Editing a nanobody against Arabidopsis RPB15.9

A methionine, with its long, flexible, oily side chain, sits in a helical patch of the Arabidopsis protein RPB15.9, the target here. Nearby are a phenylalanine, a leucine and several polar or charged residues. Every verdict on binding comes from a computer prediction, as does every structure, and nothing is measured.

Target sequence: MSGEEEENAAELKIGDEFLKAKCLMNCEVSLILEHKFEQLQQVSEDPMNQVSQVFEKSLQYVKRFSRYKNPDAVRQVREILSRHQLTEFELCVLGNLCPETVEEAVAMVPSLKTKGRAHDDEAIEKMLNDLSLVKRFE

Starting nanobody: QVQLVESGGGLVQPGGSLRLSCVDSRSIRDAYLMNWYRQAPGKERELVAALLISGLTYYADSVKGRFTISRDNAKNTVYLQMRDLKPEDTAVYYCNLKLFDDSLPDPWGQGTQVTVSS

Predicted structure:
Amino acid sequence: MSGEEEENAAELKIGDEFLKAKCLMNCEVSLILEHKFEQLQQVSEDPMNQVSQVFEKSLQYVKRFSRYKNPDAVRQVREILSRHQLTEFELCVLGNLCPETVEEAVAMVPSLKTKGRAHDDEAIEKMLNDLSLVKRFE
Amino acid sequence: QVQLVESGGGLVQPGGSLRLSCVDSRSIRDAYLMNWYRQAPGKERELVAALLISGLTYYADSVKGRFTISRDNAKNTVYLQMRDLKPEDTAVYYCNLKLFDDSLPDPWGQGTQVTVSS
């Protein structure tokens, strides 16, 4: 649920269905779009007539900004991040931006340190180290 | 007016190779999809290969593993590298682009003949 904060009420007119939507990292969107392209190829006639400009621009963007390319790596990243009691927004920011230090992670996702949440620096550092290993061995 | 010029066709023996070129002086970088089609005598035109700006490629089943599509942006050229050619590949090959600017017609080349014969 990106962009929704009480101080930023300008987004209140977004439909309720978007408030409950799962958030996808760029690398996940890339895999989904690639899969849809593979499905399109199963059409035996002229499948490229069905490829839209919007599809191509979207895929070009998410491929360029994907931090993980290998499908197994993308799955592992989602699994690692899911262990840490993150909102969908927090998960996607961390998976898209890949901070290297606890300081960077908290700067990108200040809500990690909101009162009542148990994200101490050791937990954040372990999460970041696990992600680093996925990238290193991708 | 966008004009595509195909070249590189010719007569080749089975098992041989050819590289087709498609040159566009103004618009390869302005296309989101670059296609090669072929049309054999008495048959309908068929899509052979496609290159998307995302880097994805498409190949018809009959040419997978033997043909490779690529581009060189510096030369505004799209290539079709054809290897292990078979008599069934005999056709006129056409280059086609789909342009970002939808106010322009998507250009086609005039075609280049490929003949595979022993």
């Amino acid at each position: 649920m990106s962009g929704e904060e009480e101080e930023n009420a300008a987004e209140l007119k977004i439909g309720d269905e978007f408030l409950k939507a799962k958030c996808l990292m760029n690398c996940e969107v890339s895999l989904i779009l690639e899969h849809k392209f593979e499905q399109l190829q199963q059409v035996s006639e002229d499948p490229m007539n069905q490829v839209s400009q919007v599809f191509e621009k979207s895929l070009q963007y998410v491929k360029r900004f994907s931090r993980y390319k290998n499908p197994d790596a993308v799955r592992q990243v989602r699994e690692i991040l899911s262990r840490h009691q993150l909102t969908e927004f927090e998960l996607c920011v961390l998976g898209n931006l890949c901070p290297e230090t606890v300081e960077e992670a908290v700067a990108m996702v200040p809500s990690l340190k909101t009162k009542g949440r148990a994200h101490d620096d050791e937990a954040i550092e372990k999460m970041l180290n696990d992600l680093s290993l996925v990238k290193r061995f991708e | 007016q966008v004009q595509l010029v195909e070249s590189g066709g010719g007569l080749v023996q089975p098992g041989g190779s050819l590289r087709l070129s498609c040159v566009d002086s103004r618009s390869i970088r302005d296309a989101y999809l670059m296609n090669w089609y072929r049309q054999a005598p008495g048959k309908e035109r068929e899509l052979v290969a496609a290159l998307l700006i995302s880097g994805l490629t498409y190949y018809a089943d009959s040419v997978k593993g033997r043909f490779t599509i690529s581009r060189d942006n510096a030369k505004n050229t799209v290539y079709l590298q054809m290897r292990d050619l078979k008599p069934e590949d005999t056709a006129v090959y056409y280059c086609n682009l789909k342009l970002f600017d939808d106010s322009l017609p998507d250009p086609w080349g005039q075609g280049t003949q490929v003949t595979v014969s022993s």

Numbering runs sequentially along each chain, not by an antibody scheme. The nanobody's binding loops are CDR1, CDR2 and CDR3. A script chooses the edits, all on the nanobody, and each mutant is built from and compared with the current lead, initially the starting design.

1. Problem: In CDR3, leucine 99 goes to proline and phenylalanine 100 to threonine. Leu99 grazes target Gln53, while Phe100 hydrogen-bonds to it through the backbone and packs against it and target Lys57. Is the mutant predicted to lose affinity? Solution: No, it gains predicted affinity and becomes the current lead. Thr100 keeps the Gln53 contacts but not the Lys57 packing, Pro99 still grazes Gln53, and nanobody Lys98 loses a hydrogen bond to target Asn49. A small polar residue may suit this polar spot, but the contacts do not explain the gain.

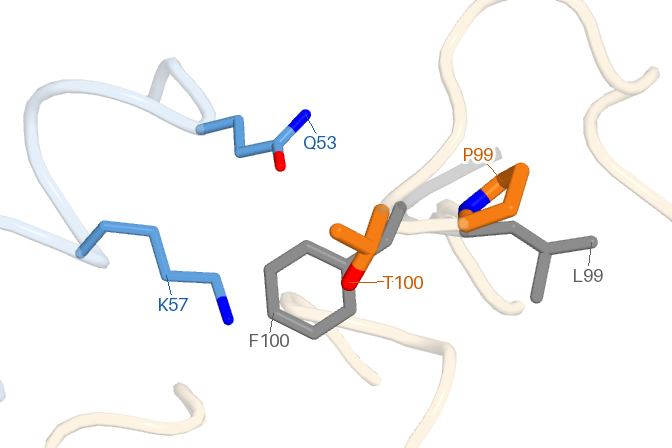
Phenylalanine 100 to threonine and leucine 99 to proline near target Gln53 and Lys57, with old side chains gray, new ones orange and target residues blue. The close-ups each come from a single predicted structure, whose polar contacts are dashed; some don't hold up in repeat predictions, and the text doesn't count them.

2. Problem: Leucine 33 (CDR1) goes to aspartate and tyrosine 58 (CDR2) to arginine. Both old residues rest on target Met48, and Tyr58 also on target Gln41 and Pro47. Is the predicted change in binding a gain, a loss or neutral? Solution: A large loss, so the lead stands. The mutant cannot be placed reliably on the target. Putting charges around the oily Met48 may be costly, though either edit could be responsible.

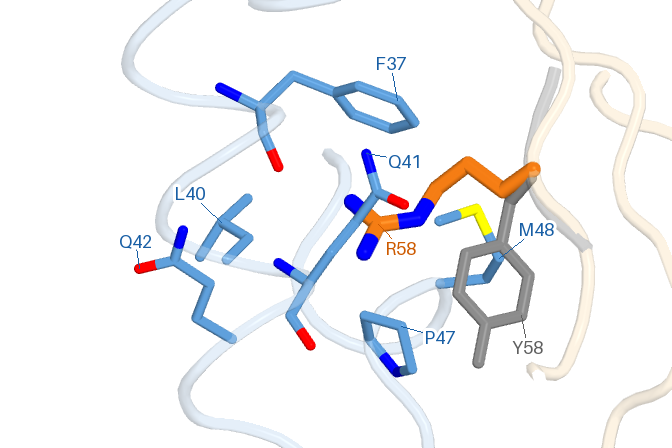
Tyrosine 58 to arginine, overlaid on the lead's pose, near target Gln41, Pro47 and Met48.

3. Problem: In CDR2, leucine 52 goes to tyrosine and serine 54 to asparagine. Leu52 packs against target Phe37 and Glu56. Ser54 touches target Leu59 and hydrogen-bonds to target Glu56 and Lys63 through its backbone, and to Glu56 through its hydroxyl. What is the expected effect on binding? Solution: It is expected to fall sharply, and the edits are dropped. No dependable pose emerges. Both replacements are larger and may disturb the loop's fit around Glu56.

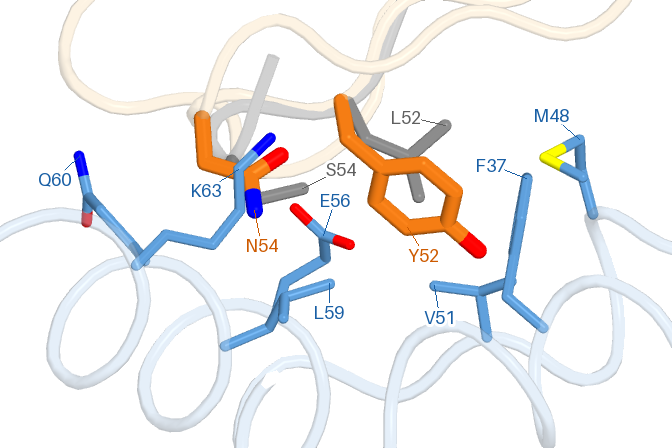
Leucine 52 to tyrosine and serine 54 to asparagine, overlaid on the lead's pose, near target Phe37, Glu56 and Lys63.

4. Problem: In CDR2, leucine 52 goes to valine and leucine 56 to phenylalanine. Both leucines lie against target Phe37, with Leu52 also on target Glu56 and Leu56 on target Leu59. Would the mutant be a stronger or weaker predicted binder? Solution: Much weaker, it seems, and the lead stays. Its position on the target is uncertain. Both replacements are hydrophobic, which suggests that shape matters here too.

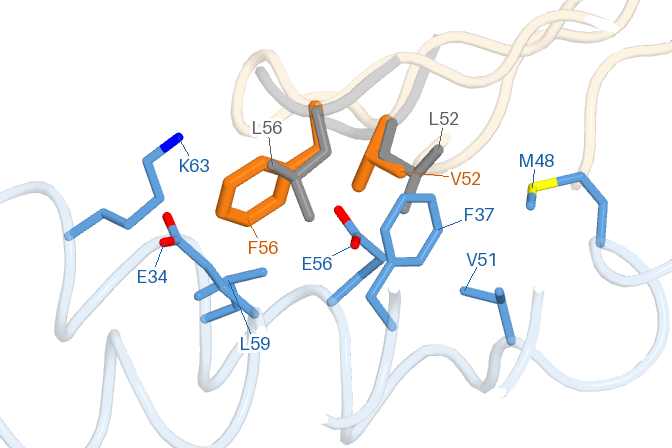
Leucine 52 to valine and leucine 56 to phenylalanine, overlaid on the lead's pose, near target Phe37, Glu56 and Leu59.

5. Problem: Isoleucine 53 (CDR2) goes to proline and proline 99 (CDR3) back to leucine. Ile53 packs on target Glu56 and Gln60, with a backbone hydrogen bond to Glu56; Pro99 brushes target Gln53. Does predicted affinity drop? Solution: No, it rises, and this becomes the current lead. Pro53, which has no backbone hydrogen to donate, keeps only the Glu56 packing, and Leu99 still brushes Gln53. Nanobody Leu52 gains contact with target Phe55, while nanobody Leu47 leaves target Pro47. Proline may stiffen CDR2 in a useful shape, although the restored leucine could also contribute.

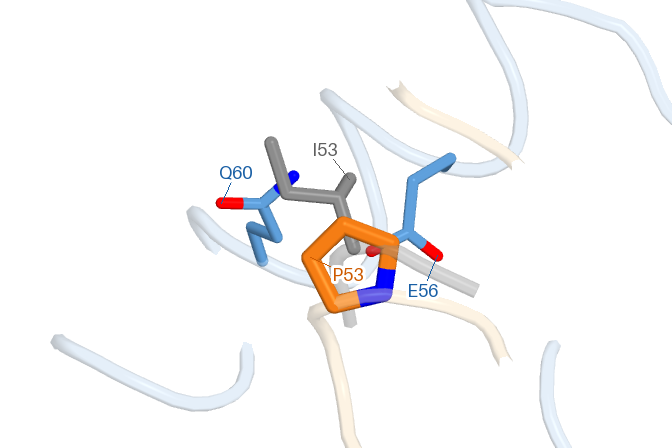
Isoleucine 53 to proline beside target Glu56 and Gln60.

6. Problem: Leucine 33 (CDR1) goes to arginine and proline 105 (CDR3) to glutamate. Leu33 packs on target Met48, while Pro105 makes no lasting contact. Is the modelled effect on binding a gain, a loss or neutral? Solution: About neutral, so the lead is unchanged. Arg33 packs on Met48 and hydrogen-bonds to its backbone; Glu105 finds no steady partner. Losses elsewhere may offset the new bond: nanobody Tyr37 loses its hydrogen bond to target Asp46, nanobody Ala50 leaves Met48, and nanobody Leu52 leaves target Phe55.

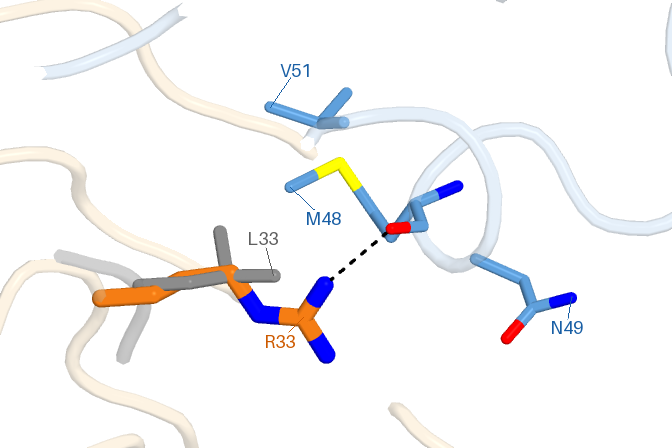
Leucine 33 to arginine near target Met48, Asn49 and Val51.

7. Problem: Asparagine 35 (CDR1) goes to aspartate and serine 54 (CDR2) to glycine. Asn35 skims target Met48; Ser54 hydrogen-bonds to target Glu56 and Lys63 and touches target Leu59 and Gln60. In short, how is binding expected to respond? Solution: It is expected to diminish greatly, and neither edit is kept. The prediction settles on no reliable arrangement. Glycine removes the hydroxyl and may loosen the loop, while aspartate may put an unwelcome charge near Met48.

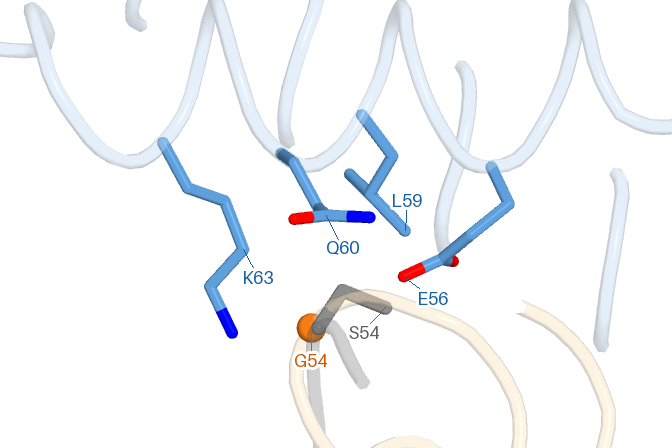
Serine 54 to glycine, overlaid on the lead's pose, near target Glu56, Leu59, Gln60 and Lys63.

8. Problem: In CDR2, leucine 52 goes to lysine and leucine 56 to phenylalanine. Leu52 contacts target Phe37, Phe55 and Glu56, and Leu56 contacts target Phe37 and Leu59. Is this a stronger or weaker candidate in the prediction? Solution: Far weaker, it seems, so the lead holds. No trustworthy pose is found. Lysine's charge may sit badly among aromatic rings. Phe56, shared with mutant 4, is also suspect, but is not tested alone.

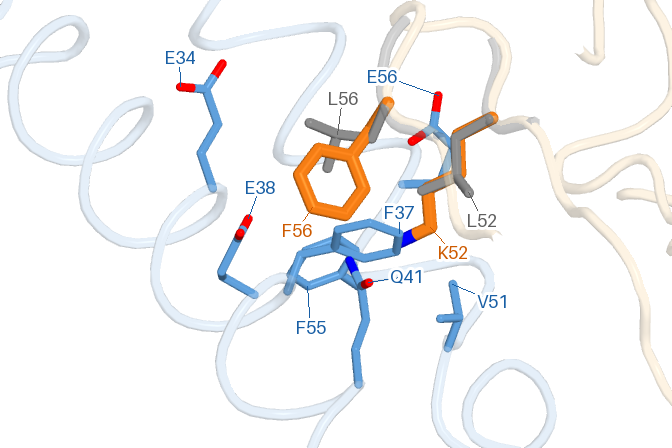
Leucine 52 to lysine and leucine 56 to phenylalanine, overlaid on the lead's pose, near target Phe37, Phe55 and Glu56.

9. Problem: In CDR1, tyrosine 32 goes to tryptophan and leucine 33 to arginine. Tyr32 lies across target Ser52, Gln53 and Glu56, and Leu33 against target Met48. Does the mutant lose computed affinity? Solution: No, computed affinity improves, making it the current lead. Trp32 keeps tyrosine's contacts and also reaches target Val51. Arg33 again packs on Met48 and bonds to its backbone, and the nanobody again loses its bond to target Asp46 and its packing on target Phe55. Since mutant 6 carries Arg33 without a gain, the broader ring is the likelier cause, though that mutant also carries Glu105.

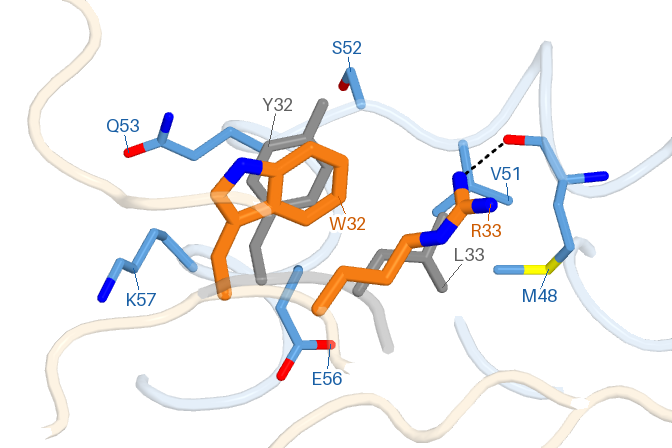
Tyrosine 32 to tryptophan and leucine 33 to arginine near target Met48, Val51, Ser52, Gln53 and Glu56.

10. Problem: Arginine 33 (CDR1) goes to lysine and leucine 56 (CDR2) to glycine. Arg33 packs on target Met48 and bonds to its backbone; Leu56 covers target Phe37 and Leu59. Should predicted binding be labelled gain, loss or neutral? Solution: Loss, and the lead is retained. Lys33 reproduces arginine's contacts, but Gly56 only grazes Phe37. The missing hydrophobic cover probably explains the decline, despite new packing by nanobody Leu52 on target Met48 and Val51 and by nanobody Ser54 on target Gln60.

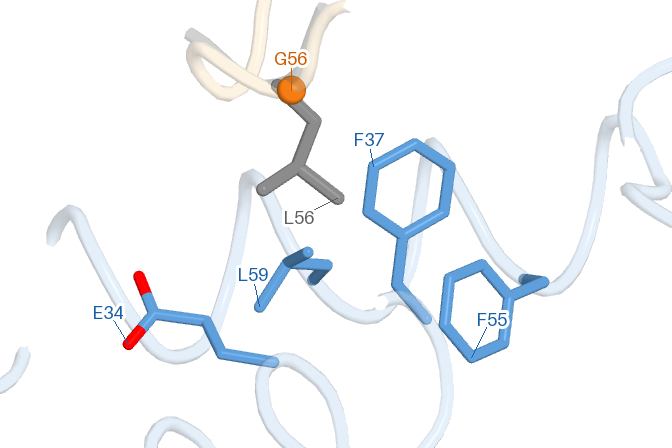
Leucine 56 to glycine near target Phe37 and Leu59.

11. Problem: Tryptophan 32 (CDR1) goes to leucine and leucine 56 (CDR2) to isoleucine. Trp32 spans target Val51, Ser52, Gln53 and Glu56, while Leu56 meets target Phe37 and Leu59. What effect on binding is expected? Solution: Binding is expected to weaken severely, so the edits are discarded. The mutant has no dependable placement. Leucine offers less surface than tryptophan, and isoleucine branches closer to the backbone than leucine; either could spoil the fit.

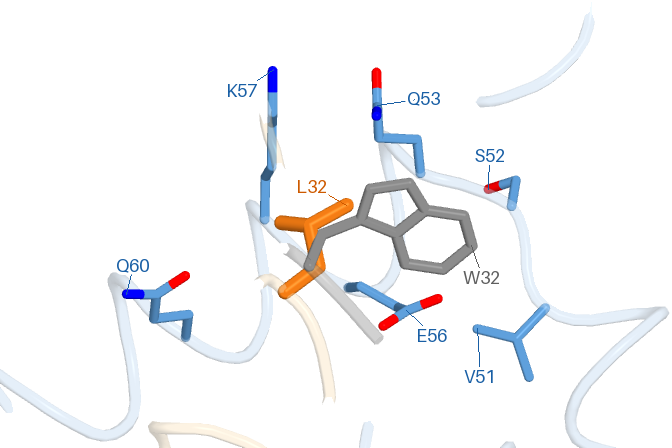
Tryptophan 32 to leucine near target Val51, Ser52, Gln53 and Glu56.

12. Problem: Aspartate 30 (CDR1) goes to proline and leucine 99 (CDR3) to threonine. Asp30 has no steady target contact, and Leu99 only brushes target Gln53. Would predicted binding be stronger or weaker? Solution: Weaker, it seems, and the lead stays. Pro30 and Thr99 touch as little as their predecessors, but nanobody Thr100 loses its backbone hydrogen bond to Gln53. The edits may act indirectly, through loop shape.

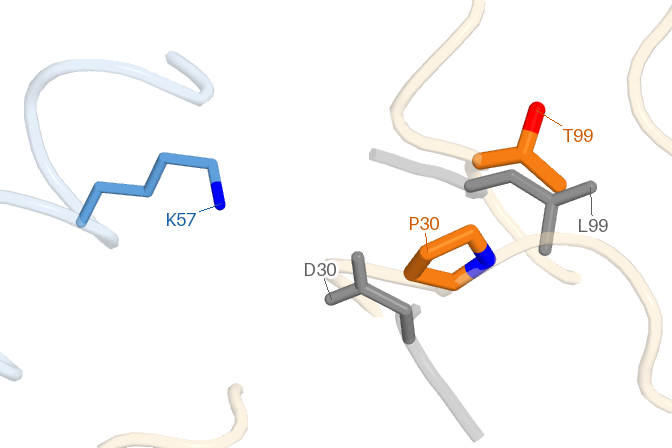
Aspartate 30 to proline and leucine 99 to threonine, shown with target Lys57.

13. Problem: In CDR2, serine 54 goes to tyrosine and tyrosine 59 to arginine. Ser54 hydrogen-bonds to target Glu56 and Lys63 and touches target Leu59, whereas Tyr59 skims target Gln41. Is affinity predicted to be lost? Solution: Yes, by a wide margin, so the lead stands. The mutant cannot be positioned with confidence. A bulky ring probably cannot take over serine's close fit against Glu56, though Arg59 may contribute.

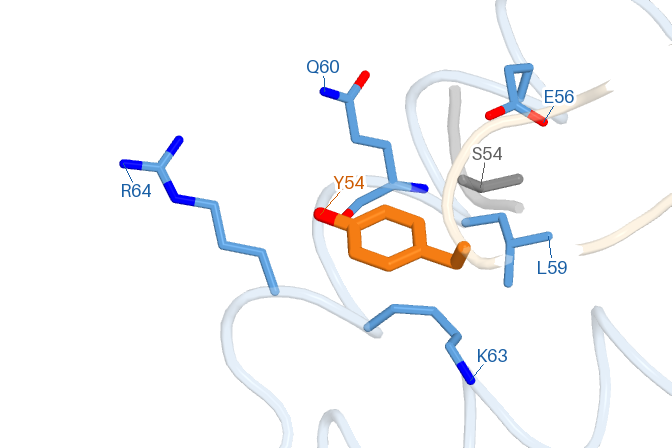
Serine 54 to tyrosine near target Glu56, Leu59 and Lys63.

14. Problem: In CDR2, serine 54 goes to aspartate and threonine 57 to isoleucine. Ser54 bonds to target Glu56 and Lys63 and touches target Leu59; Thr57 grazes target Phe37 and Gln41. Is the prediction for binding gain, loss or neutral? Solution: A large loss, and the edits are set aside. Ile57 grazes only Phe37. Asp54 keeps the backbone bonds and packs on Glu56 and Leu59, but replaces the hydroxyl's bond with a negative charge close to Glu56. Repulsion probably compounds the loss of the hydroxyl, a loss shared by every replacement at this position.

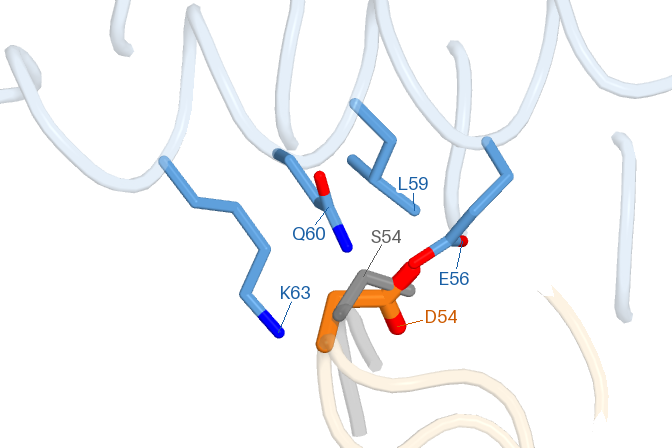
Serine 54 to aspartate near target Glu56, Leu59 and Lys63.

15. Problem: In CDR2, leucine 52 goes to alanine and tyrosine 58 to asparagine. Leu52 now packs on target Glu56, and Tyr58 on target Gln41, Pro47 and Met48. Briefly, what is expected of binding? Solution: It is expected to diminish, leaving the lead in place. Ala52 still touches Glu56, and Asn58 keeps Pro47 and Met48 but loses Gln41. Nanobody Leu47 leaves Met48. The smaller side chains probably bury less surface, a cost apparently not repaid by nanobody Thr57's new backbone bond to Gln41 or nanobody Ser54's contact with target Gln60.

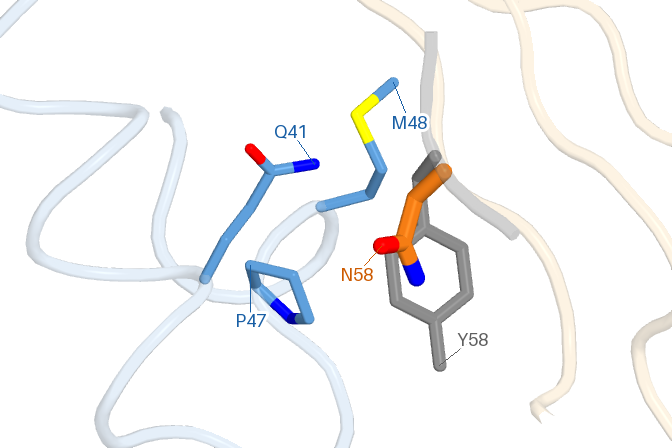
Tyrosine 58 to asparagine near target Gln41, Pro47 and Met48.

16. Problem: Tyrosine 59 (CDR2) goes to serine and threonine 100 (CDR3) to isoleucine. Tyr59 skims target Gln41. Thr100 packs on target Gln53, bonds to it through the backbone, and now also hydrogen-bonds to target Lys57. Is the mutant a stronger or weaker predicted binder? Solution: Neither; it seems about equivalent, and the lead is kept. Ser59 still skims Gln41, while Ile100 gives up Gln53 and both bonds and packs on Lys57. Packing along lysine's hydrocarbon stem may compensate.

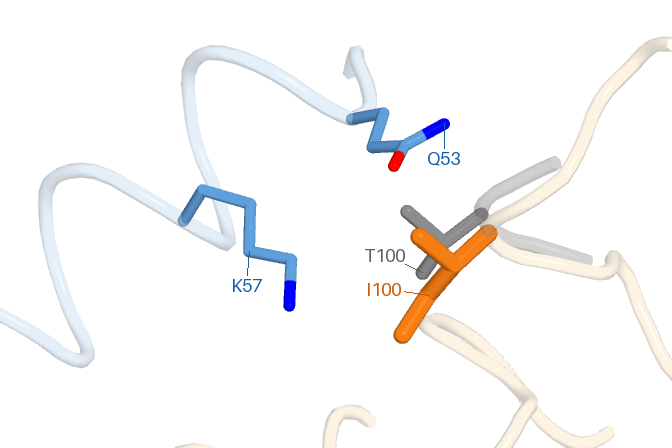
Threonine 100 to isoleucine near target Gln53 and Lys57.

The best design overall is mutant 9, which has a confidently modelled interface and is predicted to bind far better than the start. It carries tyrosine 32 to tryptophan, leucine 33 to arginine, isoleucine 53 to proline and phenylalanine 100 to threonine.

Final nanobody: QVQLVESGGGLVQPGGSLRLSCVDSRSIRDAWRMNWYRQAPGKERELVAALLPSGLTYYADSVKGRFTISRDNAKNTVYLQMRDLKPEDTAVYYCNLKLTDDSLPDPWGQGTQVTVSS

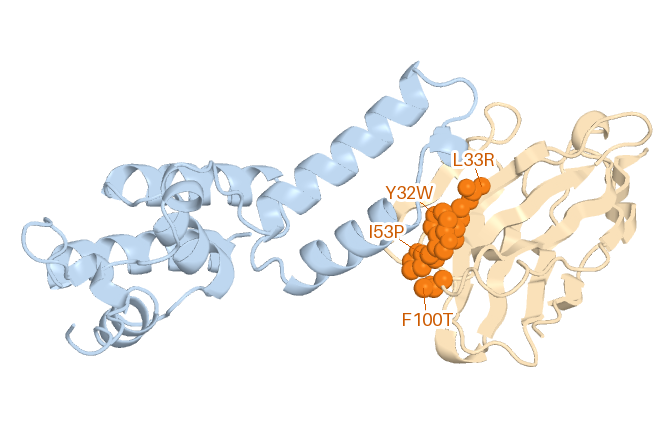
The whole final complex, with the target pale blue, the nanobody pale orange and side chains that differ from the start as orange spheres.

What does this target want? Because the edits come in pairs, single-position preferences are inferences. In CDR2, the predictions favor leucine at 52 and proline at 53 against target Glu56, and serine at 54, whose small hydroxyl bonds to Glu56 while its backbone engages Glu56 and target Lys63. They favor leucine at 56 over target Phe37 and Leu59, and tyrosine at 58 across target Gln41, Pro47 and Met48.

In CDR1, they favor a broad aromatic ring at 32, covering target Val51, Ser52, Gln53 and Glu56. Position 33 accepts leucine, or an arginine that both packs on Met48 and bonds to its backbone. In CDR3, position 100 appears to accept threonine or isoleucine beside target Lys57.

The predictions argue against replacing the nanobody's Ser54, notably with an acid facing Glu56, against shrinking its Trp32 or Tyr58, and against reshaping its Leu52 or Leu56, even with other hydrophobic residues. They also suggest caution with aspartate near target Met48, and with loop edits that seem harmless because they make little direct contact.